# Reading a nanobody interface with an anti-sigma factor antagonist

The target, an anti-sigma factor antagonist from Planctomycetota (possibly a single domain of it): MSGLQCQVRRHDKGFVARLAGTFGSAEAGTLDQELVPALGAAPGRVILDLSGLEMLGSAGVGAMLKLRRKVDEAGGKLVLADVPENIMKILEFSELHRVFTTAMSVDSAMHD

The starting binder, a nanobody: EVQLVESGGGLVQAGGSLRLSCVASGISIEDSLLAWYRQPPGNERDWVATILDDDLYYADSVKGRFTVSRDNAKNTLYLQMNSLEPEDTATYYCWDYEYSIWGQGTLVTVSS

The two are predicted to dock like this:
Amino acid sequence: MSGLQCQVRRHDKGFVARLAGTFGSAEAGTLDQELVPALGAAPGRVILDLSGLEMLGSAGVGAMLKLRRKVDEAGGKLVLADVPENIMKILEFSELHRVFTTAMSVDSAMHD
Amino acid sequence: EVQLVESGGGLVQAGGSLRLSCVASGISIEDSLLAWYRQPPGNERDWVATILDDDLYYADSVKGRFTVSRDNAKNTLYLQMNSLEPEDTATYYCWDYEYSIWGQGTLVTVSS
């Protein structure tokens, strides 16, 4: 399978979405198509598990910023968990690491 | 071939204004994640600003004085620099996230 896989599951504090593969312009709509409809009006804590992410392009960053705004507006919180080192360095280089909330793991993102 | 070419640098007195341009070729800057950096003489490159879609982020040292914009028809990114200070003296670079490409830089010298 090419592109981005998005596997969504509900959790008692909200949602976990595991992203695997490539997240570029061809995949820019995946979160709107596969995650956003599942969240409902009160999404709670939305955790993106990025451990399987191989590449994050600018369109993928844009999609995640859009998701963050939607979740914030609904009173929830978006958390990026298990961000691969190469992707974290690029986010730090562009200073977008300050915009996103990150956690070392999905478990820590869920349990405070 | 992807290229970024900065221009508009020069000598300006403190308190003055200058507008830098970054012309892109080989990519469309519409929806691109782009950033401005500067490298003061003898120092490392410092982040100045990032733009993606309608999202704008600025370093604290330039907030309120610098404005990023783009002209999609000209495929050009701009940095409007107002209230310039000697500390703003640097070579200014534009950078593209997708390809990790830098321009050649344009020198700004702010005299006291």
């Amino acid at each position: 399978m090419s592109g981005l896989q998005c596997q969504v599951r509900r959790h008692d504090k909200g949602f976990v979405a595991r992203l695997a593969g490539t997240f570029g312009s061809a995949e820019a709509g995946t979160l709107d198509q596969e995650l956003v409809p599942a969240l409902g009006a009160a999404p709670g804590r939305v955790i993106l598990d990025l451990s399987g992410l191989e590449m994050l392009g600018s369109a993928g960053v844009g999609a995640m910023l859009k998701l963050r705004r939607k979740v914030d507006e609904a009173g929830g919180k978006l958390v990026l968990a298990d961000v691969p080192e190469n992707i974290m360095k690029i986010l730090e280089f562009s200073e977008l690491h300050r915009v996103f909330t990150t956690a070392m793991s999905v478990d820590s993102a869920m349990h405070d | 071939e992807v290229q970024l070419v900065e221009s508009g640098g020069g000598l300006v007195q403190a308190g003055g204004s200058l507008r830098l341009s970054c012309v892109a070729s080989g990519i469309s800057i519409e929806d691109s994640l782009l950033a401005w950096y500067r490298q003061p003489p003898g120092n490392e490159r410092d982040w100045v600003a990032t733009i993606l879609d309608d999202d704008l982020y600025y370093a604290d040292s330039v907030k309120g004085r610098f404005t990023v914009s783009r002209d999609n028809a000209k495929n050009t990114l701009y940095l409007q620099m107002n209230s310039l200070e000697p500390e703003d003296t640097a070579t200014y670079y534009c950078w593209d996230y997708e390809y990790s490409i830098w321009g050649q830089g344009t020198l700004v010298t702010v005299s006291s």

The site is mostly helical. It offers nonpolar target side chains such as Val61, Leu65, Ile90, Phe93, Leu96 and Val99, along with polar Ser58 and Ser94 and charged Arg69 and Glu95. The nanobody meets it with its three binding loops (CDR1, CDR2 and CDR3) and part of its framework. Residues are numbered sequentially along each chain, not by an antibody scheme.

Every structure and outcome here is computed; none has been measured. Each design is built on the best so far, the incumbent, and compared with it.

## 1. Y57F

Binder Tyr57, in CDR2, rests against target Leu96 and Val99. What does removing its hydroxyl with Y57F do?

Prediction: The modelled interaction gets stronger, and this design becomes the incumbent. Phe57 keeps those contacts and also reaches target Leu65. A plain hydrocarbon ring probably suits this nonpolar patch better than one with a polar tip.

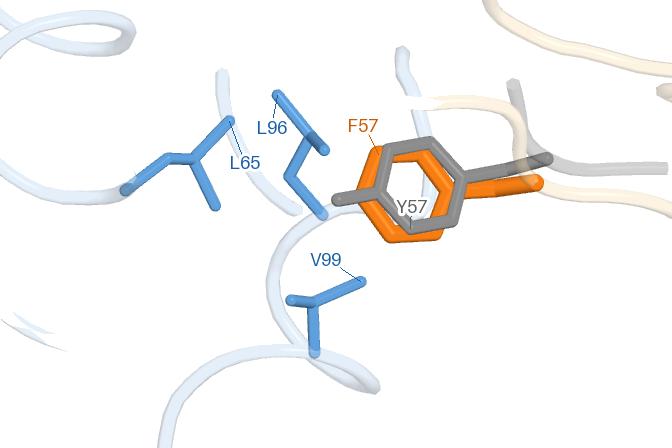
Y57F, with the old side chain in gray, the new one in orange, and target Leu65, Leu96 and Val99 in blue. Here and below, any dashes link polar atoms that lie close in one sampled model; a bond that most other predictions lack is treated as absent in the text.

## 2. E98D

In CDR3, binder Glu98 hydrogen-bonds to the backbone and side chain of target Ser58. Does shortening it with E98D matter?

Prediction: Computed binding goes up, and E98D is carried forward. Asp98 preserves the hydrogen bonds and also nestles against Ser58, as does binder Leu33, although contacts with target Gly62 and Ser94 are lost elsewhere. The shorter acid may give up less flexibility to make the same bonds.

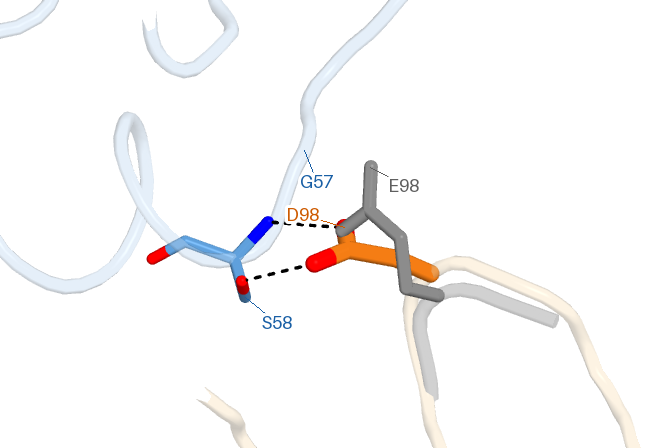
E98D beside target Gly57 and Ser58.

## 3. Y97E

Binder Tyr97, in CDR3, hydrogen-bonds to the backbone of target Leu56 and lies against Gly57, Ser58, Ile90 and Leu96. How does Y97E fare?

Prediction: The modelled interaction gets much weaker, so the incumbent stays. Glu97 retains only Ile90, and new contacts from binder Leu33 and Thr50 do not compensate. A flexible, charged chain probably cannot cover the largely nonpolar surface that the ring occupies.

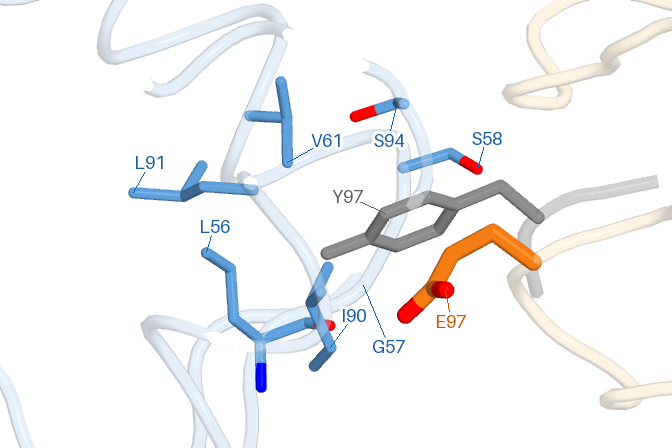
Y97E among target residues including Leu56, Gly57, Ser58 and Ile90.

## 4. Y97E and D98Q

Binder Tyr97 stretches from target Leu56 to Ile90, while binder Asp98 bonds to target Ser58. What if Y97E is paired with D98Q, moving the negative charge by one position?

Prediction: The pair is computed to be highly unfavorable and is dropped. Glu97 touches Ile90 and hydrogen-bonds to Ser58, but Gln98 finds no lasting partner. Y97E is very costly alone, so the share due to D98Q is unclear.

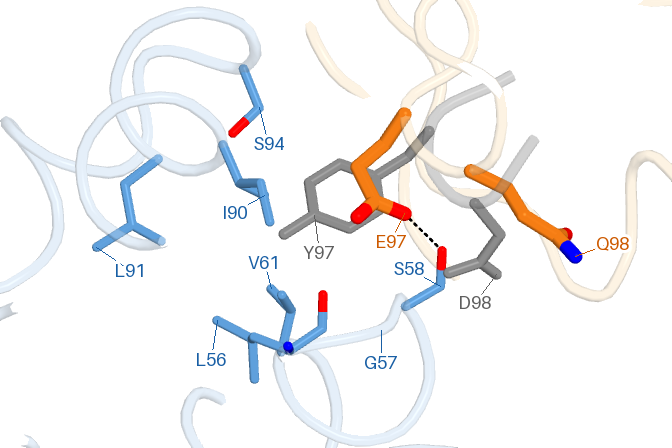
Y97E and D98Q near target Leu56, Ser58, Val61 and Ile90.

## 5. D53S

Binder Asp53, in CDR2, has no consistent contact with the target. What follows from D53S?

Prediction: Computed binding is essentially unchanged, and the incumbent keeps Asp53. Serine does not engage the target either, which suggests that the charge matters little in this setting.

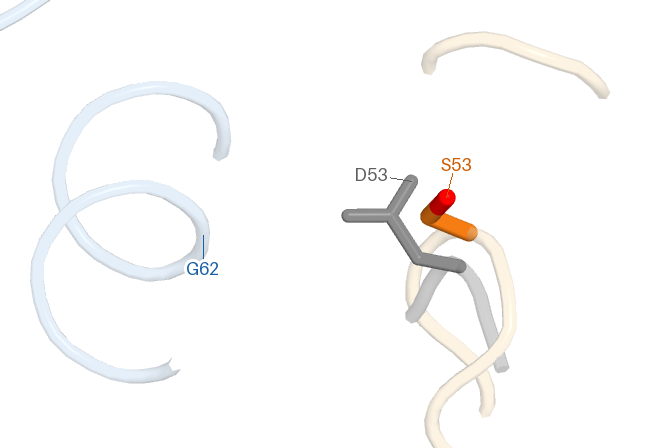
D53S with target Gly62.

## 6. F57L and W95L

Binder Phe57 touches target Leu96 and Val99, and binder Trp95, in CDR3, lies against target Phe93 and Ser94. What happens when F57L and W95L turn both aromatics into leucine?

Prediction: Computed binding goes down sharply, and neither mutation is kept. The nanobody shifts position, with Leu57 now against target Leu65 and Arg69 and Leu95 touching only Ser94. Binder Glu44 gains a salt bridge to target Arg98, but binder Tyr37 loses its hydrogen bond to the Phe93 backbone. The lost bulk may unseat the nanobody, though this design cannot divide the blame.

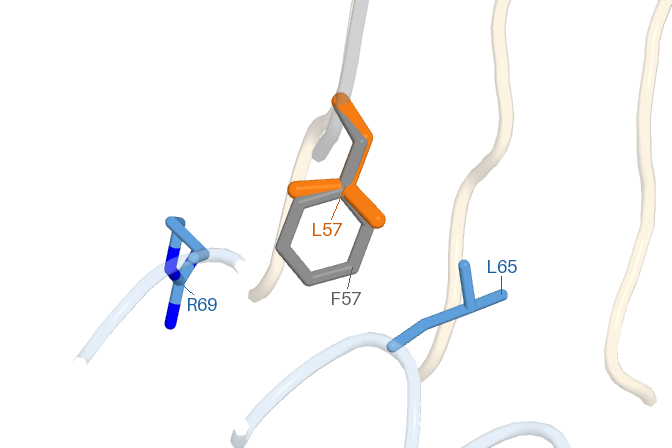
F57L near target Leu65 and Arg69, with the old binder superimposed on the new pose.

## 7. W95I

Binder Trp95 covers target Phe93 and Ser94. What is the effect of W95I, which substitutes a smaller, branched hydrocarbon?

Prediction: The predicted effect is strongly negative, so Trp95 stays. Ile95 only grazes Phe93. Nearby, binder Tyr97 leaves target Gly57 and moves its hydrogen bond from the Leu56 backbone to that of Phe93. Hydrophobicity alone seems insufficient: the broad indole ring may both cover Phe93 and hold its CDR3 neighbor in place.

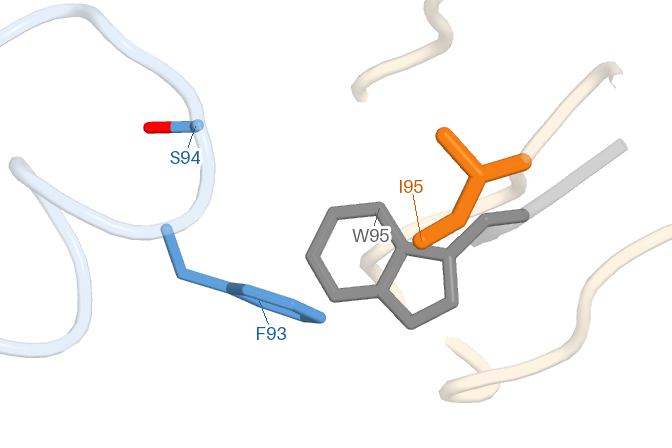
W95I facing target Phe93 and Ser94.

## 8. T50Y

Binder Thr50, in CDR2, makes only glancing contact with target Ser94. What comes of enlarging it with T50Y?

Prediction: The mutation is computed to be very unfavorable and is discarded. The nanobody can no longer be placed reliably on the target, so no new contacts can be described. One possibility is that tyrosine is too large for the space.

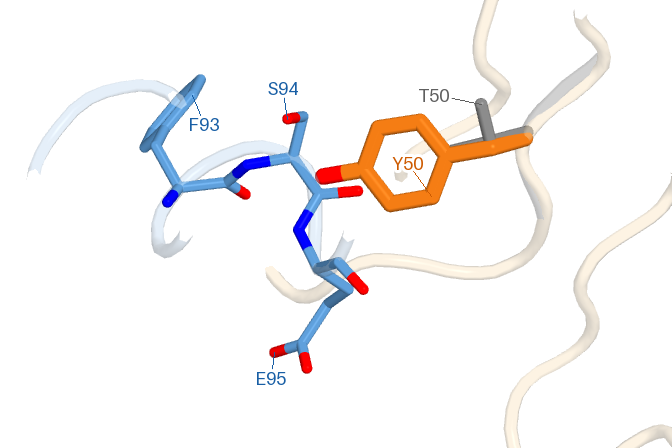
T50Y near target Phe93, Ser94 and Glu95, with the variant superimposed on the earlier design's pose.

## 9. S100G

Binder Ser100 sits in CDR3 without a regular target partner. Does removing its side chain with S100G change anything?

Prediction: The predicted effect is about neutral, and the incumbent stands. Gly100 also stays out of steady contact, and the loop appears to tolerate any added flexibility.

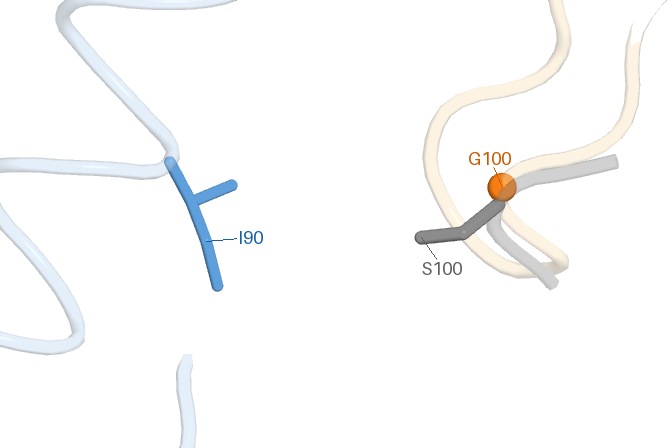
S100G with target Ile90.

## 10. W95N and D98Y

Binder Trp95 meets target Phe93 and Ser94, and binder Asp98 bonds to target Ser58. How does a design with W95N and D98Y compare?

Prediction: Predicted binding is greatly reduced, and the design is set aside. Its arrangement on the target is too uncertain to interpret. Losing a broad ring and a hydrogen-bonding acid could each contribute, but their effects cannot be separated here.

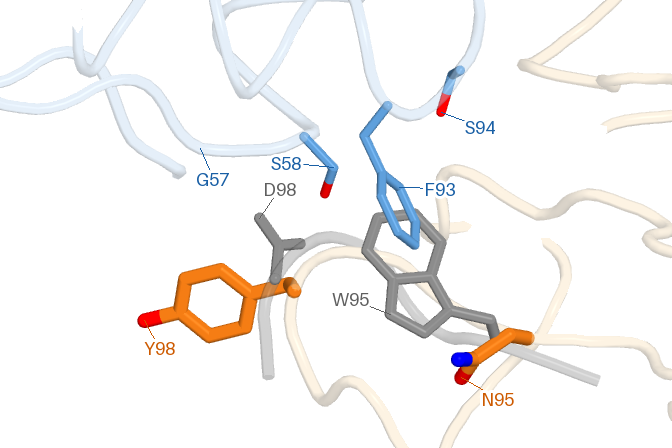
W95N and D98Y with target Gly57, Ser58, Phe93 and Ser94.

## 11. D31Y

In CDR1, binder Asp31 just brushes target Ser58. What does an aromatic ring, introduced by D31Y, do here?

Prediction: The modelled interaction stays about as strong, and Asp31 is retained. Tyr31 also only skims Ser58, probably because the position is too peripheral for extra bulk to matter.

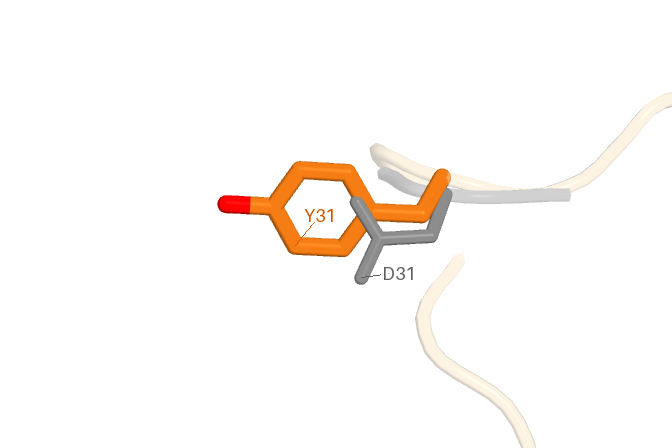
D31Y, with no target residue near enough to be drawn.

## 12. F57E

Binder Phe57 lies on target Leu96 and Val99. How does the interface respond to the acid introduced by F57E?

Prediction: Computed binding goes down, leaving the incumbent in place. Glu57 keeps Val99 but loses Leu96, which binder Leu33 now touches. Stripping water from a charged group is costly, and this nonpolar patch probably offers little in return.

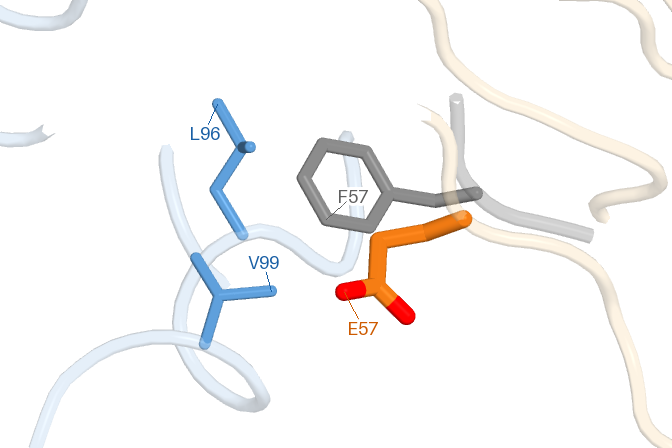
F57E beside target Leu96 and Val99.

## 13. F57I

Binder Phe57 again starts on target Leu96 and Val99. What if F57I exchanges its ring for a branched chain?

Prediction: Predicted binding is roughly unchanged, so Phe57 remains. Ile57 touches target Glu95 and Val99, while binder Leu33, Trp47 and Thr50 pick up contacts. Nonpolar character may matter more here than the ring itself.

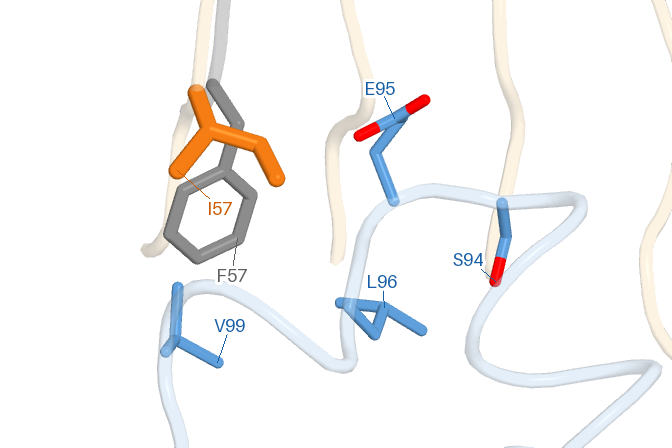
F57I with target Ser94, Glu95, Leu96 and Val99.

## 14. D54E and D55F

In CDR2, binder Asp54 has no stable target contact, while Asp55 touches target Leu65 and forms a salt bridge with Arg69. What do D54E and D55F do together?

Prediction: Predicted binding is improved, making this design the incumbent. Glu54 takes over the Arg69 salt bridge, and Phe55 lies against target Leu65, Lys66 and Arg69. Binder Asp53 now pairs with Lys66, and binder Leu52 touches target Gly62. The longer acid plausibly preserves charge pairing while the ring covers Leu65 and the hydrocarbon stems of the basic residues. Neither mutation can be credited alone.

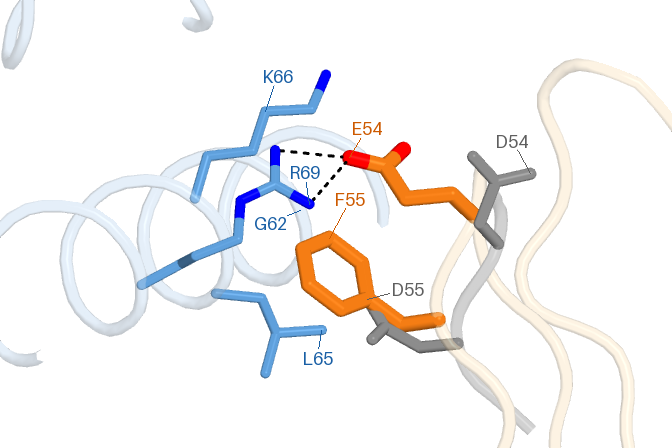
D54E and D55F against target Gly62, Leu65, Lys66 and Arg69.

## 15. D53F

Binder Asp53 now forms a salt bridge with target Lys66. What is the result of D53F?

Prediction: Computed binding holds about level, and the mutation is not adopted. Phe53 gives up the salt bridge and settles against target Gly62. Either the new packing offsets the loss or the bridge contributes little.

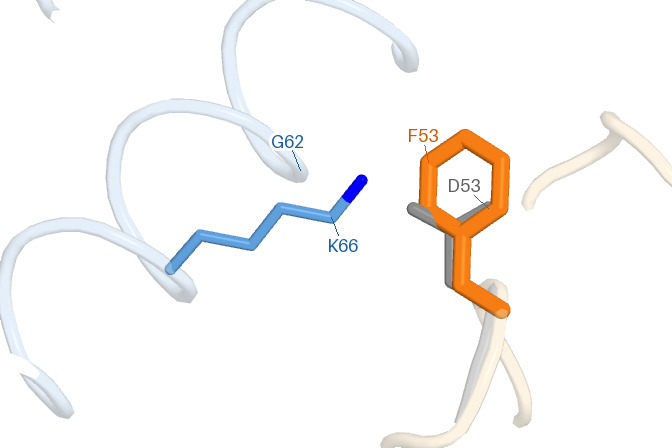
D53F near target Gly62 and Lys66.

## 16. L52I and D53F

In CDR2, binder Leu52 contacts target Val61 and Gly62, and binder Asp53 pairs with target Lys66. How does combining L52I with D53F turn out?

Prediction: The combination is computed to be roughly neutral, so the incumbent continues. Ile52 touches target Ser58 instead, while Phe53 meets Gly62 and Lys66. This part of the loop seems to have more than one comparable way to cover the helix.

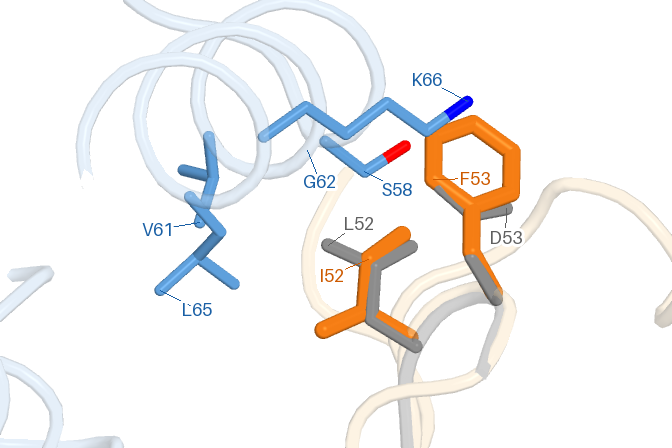
L52I and D53F along target Ser58, Val61, Gly62, Leu65 and Lys66.

## 17. S100N

Binder Ser100 still lacks a lasting target contact. Does the larger polar side chain of S100N make a difference?

Prediction: The modelled interaction is much the same, and Ser100 stays. Asparagine, like glycine, finds no steady partner, suggesting that this position lies outside the working interface.

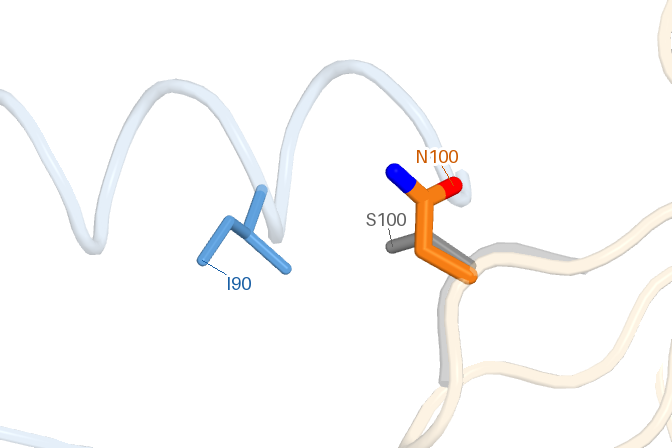
S100N with target Ile90.

## 18. F57R

In the incumbent, binder Phe57 touches target Leu65, Leu96 and Val99. What happens when F57R brings in a positive charge?

Prediction: The predicted effect is negative, and Phe57 is kept. Arg57 hydrogen-bonds to the backbone of target Glu95 but retains only Val99 from the patch. Binder Phe55 picks up Leu96 and Val99, and the salt bridges to target Lys66 and Arg69 disappear. As with glutamate, a charged group appears poorly matched to this surface.

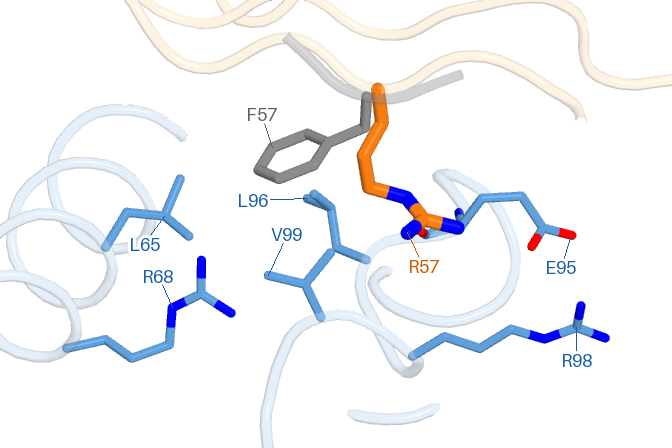
F57R among target residues including Leu65, Glu95, Leu96 and Val99.

## 19. W95L and D98K

Binder Trp95 rests on target Phe93 and Ser94, and binder Asp98 hydrogen-bonds to target Ser58. Where do W95L and D98K take the design?

Prediction: The modelled interaction gets far weaker, and the incumbent is retained. Leu95 still touches Phe93, but Lys98 loses hold of Ser58, and binder Leu33 leaves target Ser58 and Val61 for Ser94 and Leu96. Leucine offers less surface than tryptophan, and lysine's charged amine cannot accept hydrogen bonds, so either or both could be responsible.

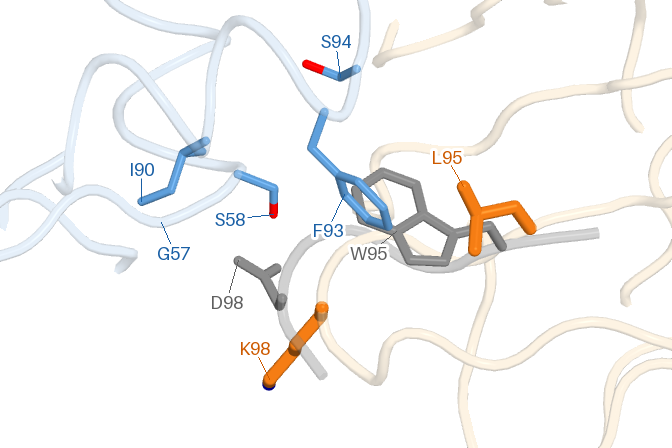
W95L and D98K with target Gly57, Ser58, Ile90, Phe93 and Ser94.

## The resulting nanobody

Design 14 is the best overall. It carries D54E, D55F, Y57F and E98D, its interface is modelled with confidence, and its predicted binding is greatly improved over the start.

Its sequence: EVQLVESGGGLVQAGGSLRLSCVASGISIEDSLLAWYRQPPGNERDWVATILDEFLFYADSVKGRFTVSRDNAKNTLYLQMNSLEPEDTATYYCWDYDYSIWGQGTLVTVSS

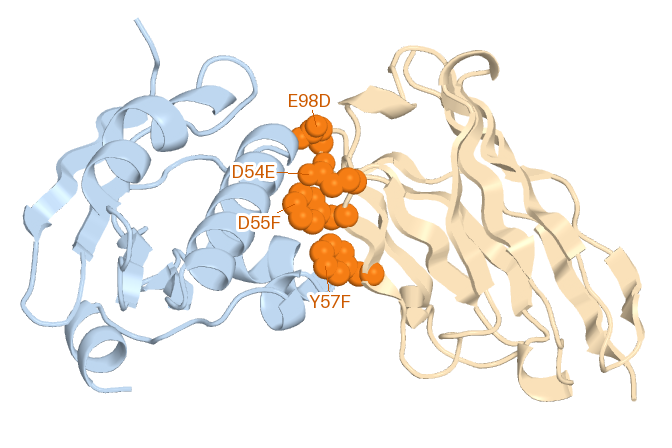
The whole final complex, with the target in pale blue, the binder in pale orange, and the side chains from D54E, D55F, Y57F and E98D as orange spheres.

## What this target wants from a binder

The predictions favor large aromatics in CDR3: binder Trp95 against target Phe93 and Ser94, and binder Tyr97 reaching from target Ile90 to the Leu56 backbone. Beside them, the short acid Asp98 is preferred to glutamate for bonding to target Ser58. Binder Leu33, Tyr37, Trp47 and Trp102 also make contact, but their preferences are untested.

In CDR2, the predictions favor a nonpolar side chain at position 57, with phenylalanine and isoleucine about equal near target Leu96 and Val99. They also favor binder Glu54 and Phe55 as a pair, combining a salt bridge to target Arg69 with packing along its helix.

The changes to avoid are a charge of either sign at binder position 57, tyrosine at 50, glutamate at 97 and a smaller residue at 95. Every design lacking an acid at 98 is also computed to bind far more weakly, though each carries another mutation that could explain it. Binder positions 31, 53 and 100 tolerate the substitutions tried, with no predicted gain.